The target was a DUF2281 domain-containing protein from Thermoanaerobacterium.

Target sequence: MQSKKIEDLTYEMLKCMPDNEKVEVYDFVKSLINRREQKLDKVLKILDNTKRKLNELGYNEENIDELIHEVRESND

Starting minibinder sequence: SDKEFKVIRSLVELVLNAPSMSEDEIVAKAEEIAKGSPEARRKYLELRGKGSPAIDAVLDVLIEMLEKLEKVLFN

Computed backbone of the complex, before any changes:
Amino acid sequence: MQSKKIEDLTYEMLKCMPDNEKVEVYDFVKSLINRREQKLDKVLKILDNTKRKLNELGYNEENIDELIHEVRESND
Amino acid sequence: SDKEFKVIRSLVELVLNAPSMSEDEIVAKAEEIAKGSPEARRKYLELRGKGSPAIDAVLDVLIEMLEKLEKVLFN
């Protein structure tokens, strides 16, 4: 029996799928590849949200501002 | 809460520096930083034991710590 690589088998399966399902598989693979960047984006969103809520309560938390600044500068 | 904030800050700095670091350097630094929080150390080691790369484990720990901090501050 011939041994086939999983990527070749996956490609053959993709060829038989409707276009909307091909897009779903592409998005899933893309999300796996970008997993670390997505986690960092989540960190930034939590820090921004925390800063916003503190400002609404009249607080200015210097340590939160410092962290947000450092993360944003590195993403540039 | 100051000790946990320092751990959070150090983990963020590790993540930002990771592209210029070897895997061995990331592992060593992550273990050093995690010593500052027993809960962070426990979660980090659990994820590493399951096969997560060091940087992915650091990010998961960081997200958990930040979510807990937000709940304490705002309920």

Nothing here was measured; every structure and outcome came from a prediction model.

The binder with R to S at position 9, E to Y at position 67 and L to V at position 73 was predicted to underperform the starting sequence. Binder R9 had formed salt bridges with target E66 and E70, and binder E67 with target K42. Losing those charge pairs may have hurt, but the mutant could not be placed reliably.

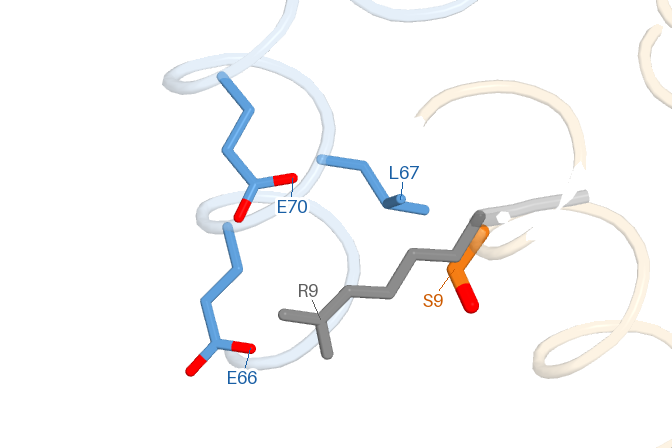
R to S at position 9 near target E66, L67 and E70, with the old side chain gray, the new one orange and target residues blue. Each close-up shows one of several predicted models, with close polar atoms joined by dashes; the text goes by what most predictions agree on, which may be fewer bonds.

With I to V at position 8, L to M at position 59 and F to M at position 74, the target was expected to find the binder a looser partner. Binder L59 had rested against target R36 and K39, and binder F74 against target T50, K53, L54 and L57. Flexible methionines may have filled these sites less well, though their placement was uncertain.

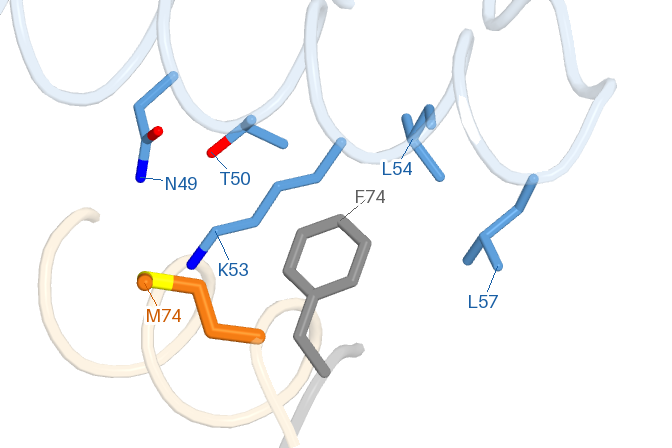
F to M at position 74, overlaid on the earlier pose, near target T50, K53, L54 and L57.

Following D to W at position 56, I to E at position 63 and L to Q at position 66, the binder was predicted to bind far more tightly. Binder W56 traded a salt bridge to target R36 for packing along R35, R36 and K39. Binder E63 paired with target K42, while Q66 kept target I46 and L47 but lost V43. The whole binder also shifted, bringing its D2 and F5 against target R72, so no single substitution could be credited. This mutant became the parent sequence.

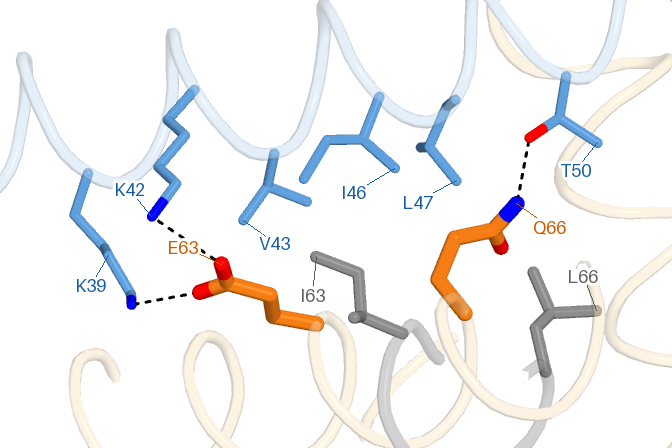
I to E at position 63 and L to Q at position 66 near target K42, I46 and L47, with the old binder overlaid on the new pose.

The mutant with I to A at position 8, L to I at position 16, E to N at position 70 and L to I at position 73 fell far below the parent sequence in predicted binding. No dependable complex emerged. Binder L16 had nestled among target L54, N60, E61 and I64, a site that may fit isoleucine's branching poorly, and binder E70 had bonded to target T50 and K53.

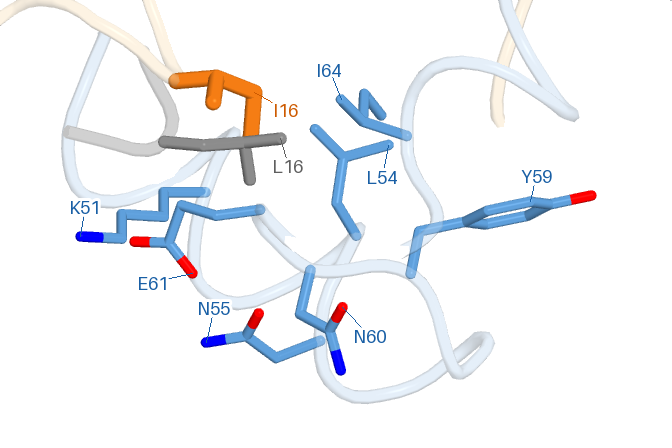
L to I at position 16 near target L54, N60, E61 and I64.

Given F to Y at position 5, V to I at position 15, E to Q at position 70 and L to F at position 73, the binder was modelled as a looser partner. Its I15 gained target L47 and its F73 gained target V71, but its Y5 lost V71 and its Q70 lost the salt bridge to target K53. Added packing thus did not guarantee improvement.

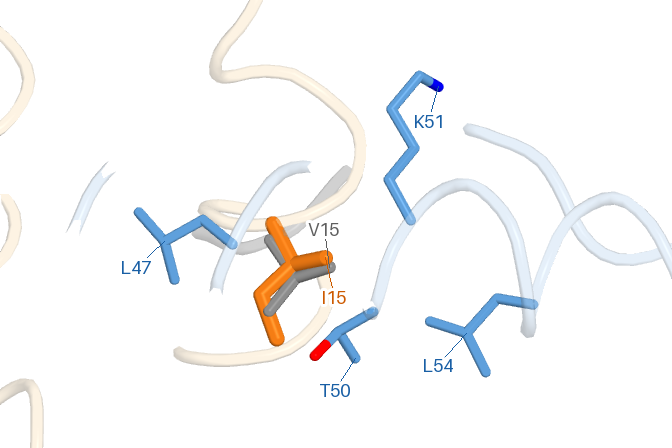
V to I at position 15 near target L47, T50 and K51.

After I to W at position 8, P to W at position 19 and W to Y at position 56, computed binding weakened. Binder W8 reached target V71 and N75, W19 exchanged target K51 for L44 and D48, and Y56 hydrogen-bonded to target R35 and R36. Binder L73 lost target L54, but the contacts did not clearly explain the decline.

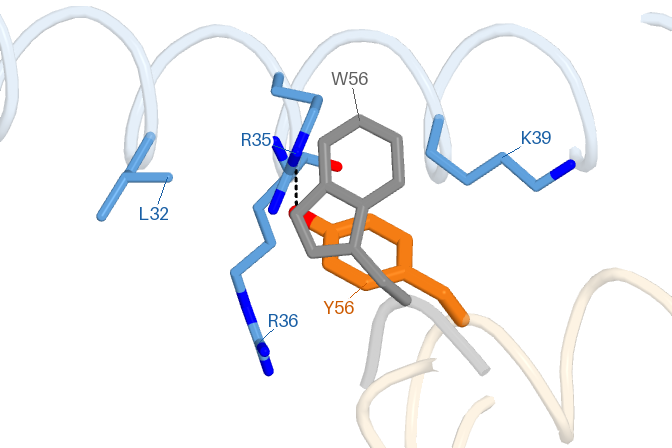
W to Y at position 56 near target R35, R36 and K39.

The binder with Q to L at position 66, E to H at position 70, L to I at position 73 and F to H at position 74 was predicted to underperform the parent sequence by a wide margin. Binder L73 and F74 had together covered target L54, L57 and L67. A smaller, more polar histidine plausibly suited those leucines poorly, although there was no trustworthy structure to check.

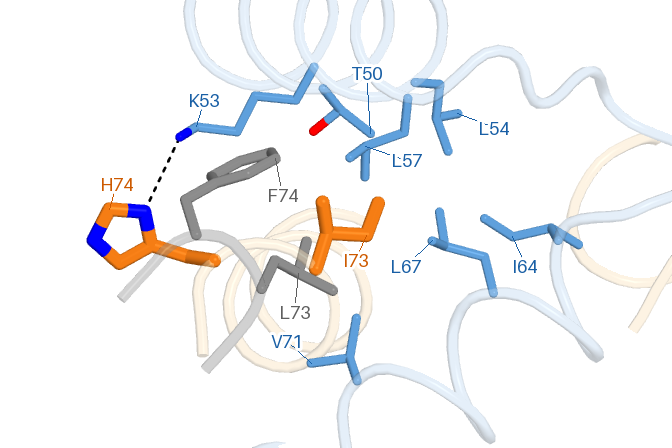
L to I at position 73 and F to H at position 74 near target L54, L57 and L67.

With R to L at position 9, E to K at position 23 and E to D at position 70, the target was expected to find the binder a much looser partner. Its docking was unresolved. Leucine could not replace binder R9's salt bridge to target D65, and the shorter D70 might not have reached target T50 and K53.

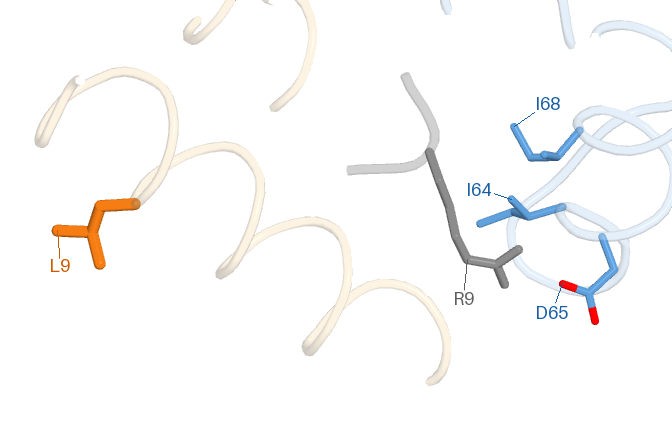
R to L at position 9, overlaid on the earlier pose, near target I64, D65 and I68.

Following R to N at position 9, E to Y at position 13 and N to H at position 17, the binder was predicted to bind far less tightly. Binder N9 kept target I68 but lost I64 and D65, while binder Y13 also let go of target I64. Nearby, binder L16 lost target L54 and N60, suggesting that the first helix had become less well seated.

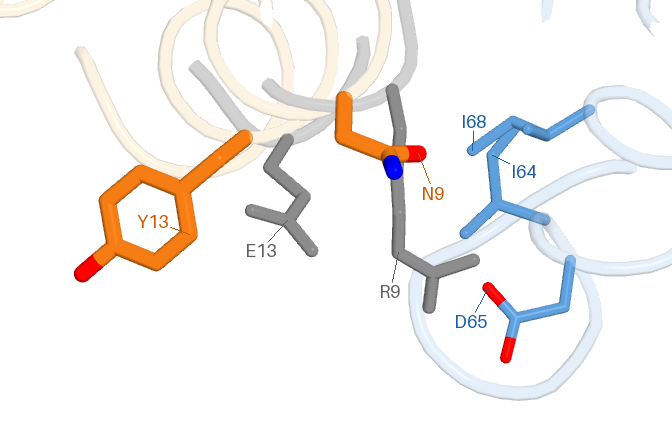
R to N at position 9 and E to Y at position 13 near target I64, D65 and I68.

The mutant with F to D at position 5, R to K at position 9, W to D at position 56 and K to E at position 68 roughly matched the parent sequence in predicted binding, and was not kept. Binder D5 paired with target R72, K9 with target D65, and D56 with target R35 and R36. Complementary charges may have offset the lost aromatic packing.

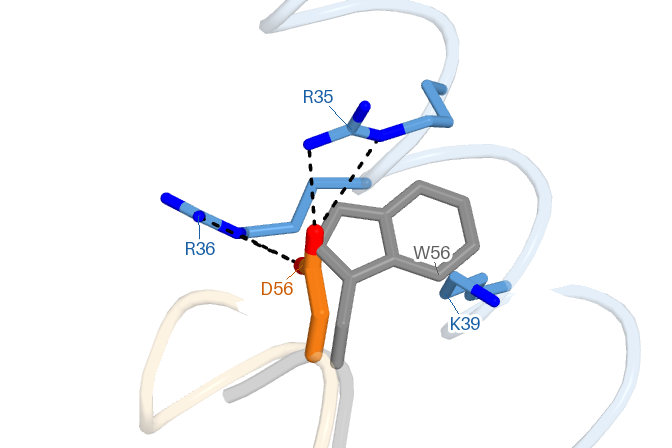
W to D at position 56 near target R35, R36 and K39.

Given D to V at position 2, E to V at position 63 and E to K at position 70, the binder was modelled as a much looser partner. The replaced acids had formed salt bridges with target R72, K42 and K53, respectively. Removing them, and putting a lysine near K53, probably spoiled the charge match, though the new arrangement remained uncertain.

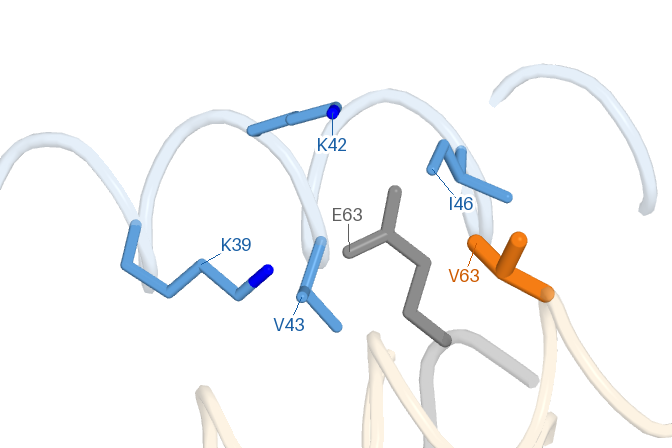
E to V at position 63, overlaid on the earlier pose, near target K42, V43 and I46.

After F to M at position 5, E to D at position 23, L to K at position 73 and F to A at position 74, computed binding fell sharply. No convincing complex formed. Binder L73 and F74 had both packed against target L54, and a charge beside a tiny alanine would probably cover that hydrophobic patch badly.

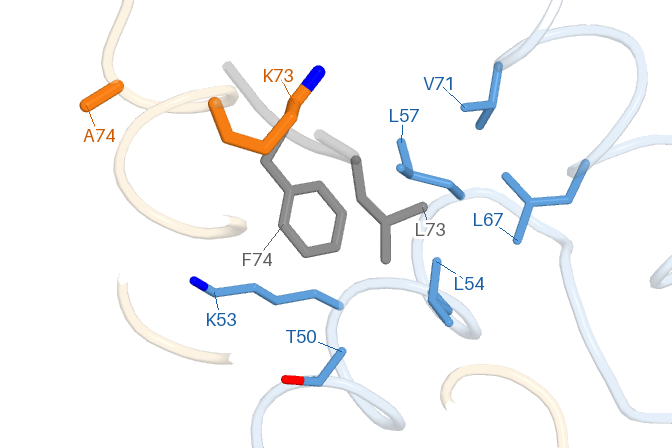
L to K at position 73 and F to A at position 74, overlaid on the earlier pose, near target L54, L57 and L67.

The binder with I to L at position 8, L to M at position 16 and L to N at position 59 was predicted to underperform the parent sequence. Its L8 packed against target I68 and V71, and its M16 extended to target Y59. However, polar binder N59 lost target L40 and binder P19 lost target K51, which may have outweighed those gains.

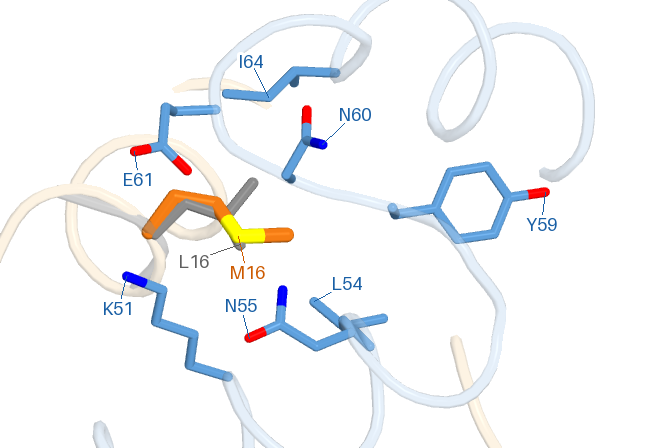
L to M at position 16 near target K51, L54, Y59 and I64.

With L to E at position 45, W to D at position 56 and E to I at position 63, the target was expected to find the binder a tighter partner. Binder D56 regained its salt bridge to target R36, while E45 made no lasting contact. Binder I63 gave up charge pairing with target K42 but packed against K42, V43 and I46, a partly hydrophobic surface that plausibly suited it. This mutant became the parent sequence.

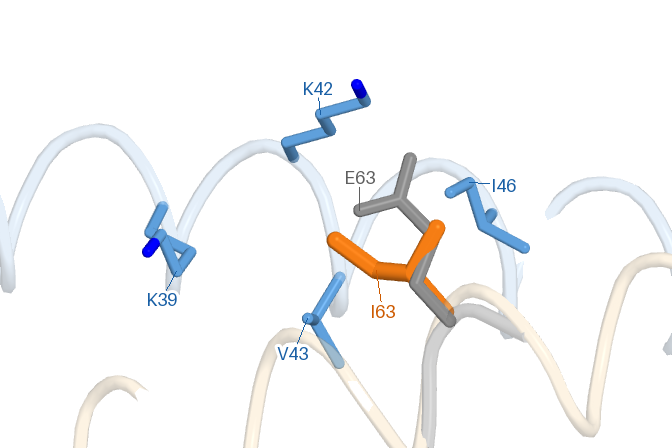
E to I at position 63 near target K42, V43 and I46.

Following E to R at position 23, D to N at position 56 and E to Q at position 70, the binder was predicted to bind about as tightly as the parent sequence, which was retained. Salt bridges to target R36 and K53 disappeared. Perhaps in compensation, binder R23 paired with target E37 and D41, and binder Q70 hydrogen-bonded to target N49 and T50.

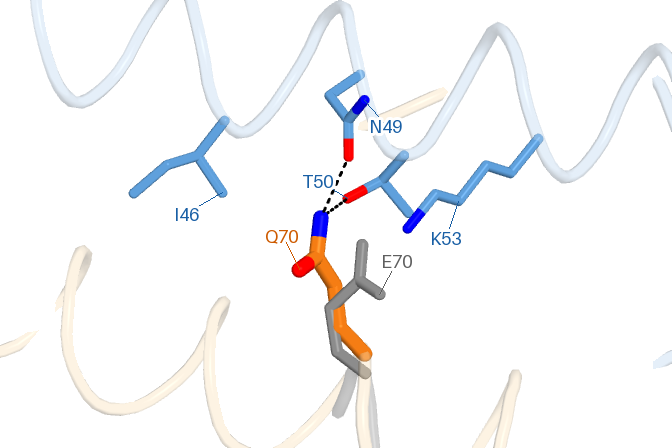
E to Q at position 70 near target N49, T50 and K53.

The mutant with E to P at position 4, D to E at position 56, Q to L at position 66 and K to E at position 71 was predicted to outbind the parent sequence, and replaced it. The longer binder E56 paired with target R35 instead of R36, while binder P4 and E71 made no stable contacts. Binder L66 kept target I46 and L47, and binder L14, V15 and I26 closed around L47, suggesting a better hydrophobic cluster.

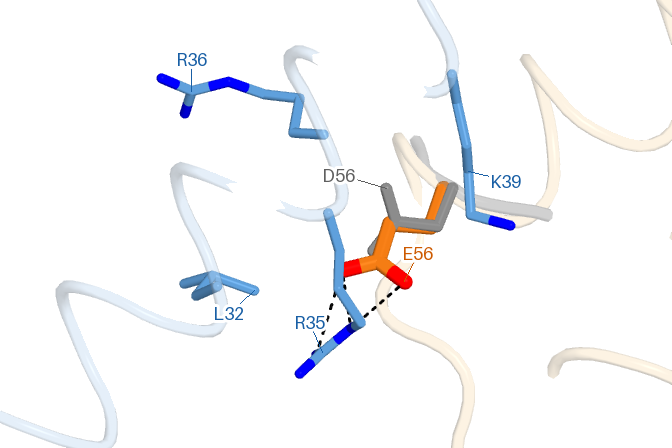
D to E at position 56 near target R35, R36 and K39.

Given V to W at position 12, E to K at position 56 and E to N at position 67, the binder was modelled as a looser partner. Its V12 had fitted against target I64 and L67, whereas the bulky W12, in a different pose, occupied the site around target L54 and I64 that binder L16 had held. Binder K56 lost contact, possibly repelled by target R35 and K39.

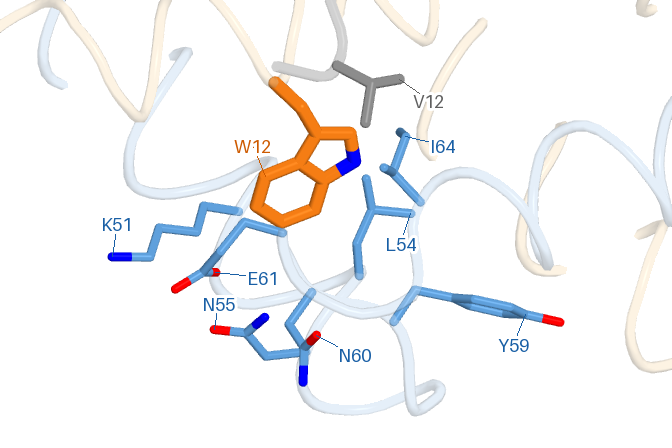
V to W at position 12 near target K51, L54, Y59 and I64.

After F to R at position 5, E to V at position 13, L to Q at position 16 and E to S at position 23, computed binding weakened. Binder R5 put a positive charge near target R72, where F5 had packed. Binder Q16 added a hydrogen bond to target K51 but lost L54, N60 and I64, probably a poor trade.

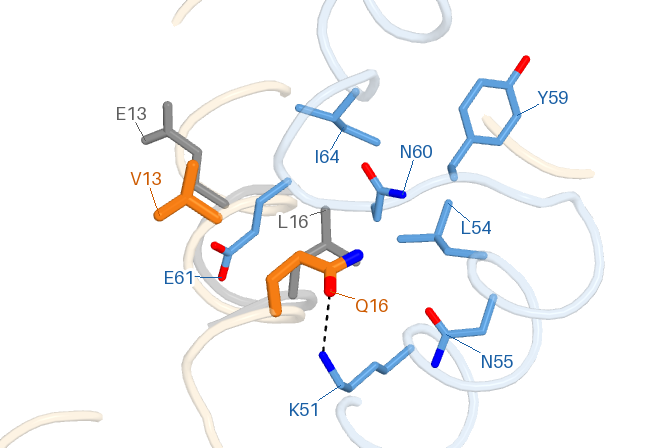
L to Q at position 16 and E to V at position 13 near target K51, L54, E61 and I64.

The best design overall was this sequence: SDKPFKVIRSLVELVLNAPSMSEDEIVAKAEEIAKGSPEARRKYEELRGKGSPAIEAVLDVLIEMLEKLEEVLFN

It was predicted to bind far better than the start, yet differed only in carrying P4, E45, E56 and E71. Of these, only E56 steadily touched the target, so direct contacts of the new side chains explained little, and the shifted pose may have mattered more.

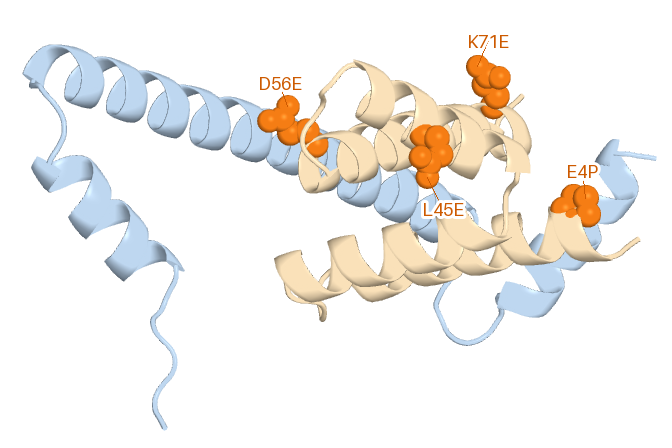
The final complex, with the target pale blue, the binder pale orange and side chains that differed from the start as orange spheres.

Although substitutions always came in groups, the predictions favored a hydrophobic core: binder L59, I63 and L66 along target L40, V43, I46 and L47, and binder V12, L16, L73 and F74 over target L54, L57, I64 and L67. Around it, they favored a positive residue at binder position 9 facing target D65, an acid at position 56 facing target R35 or R36 (though tryptophan and asparagine were accommodated), and glutamate at position 70 facing target T50 and K53, with glutamine tolerated in one setting. They argued against positive charges at binder positions 5, 56 and 70, bulk at position 12, and replacing binder L16, L59, L73 or F74, even conservatively.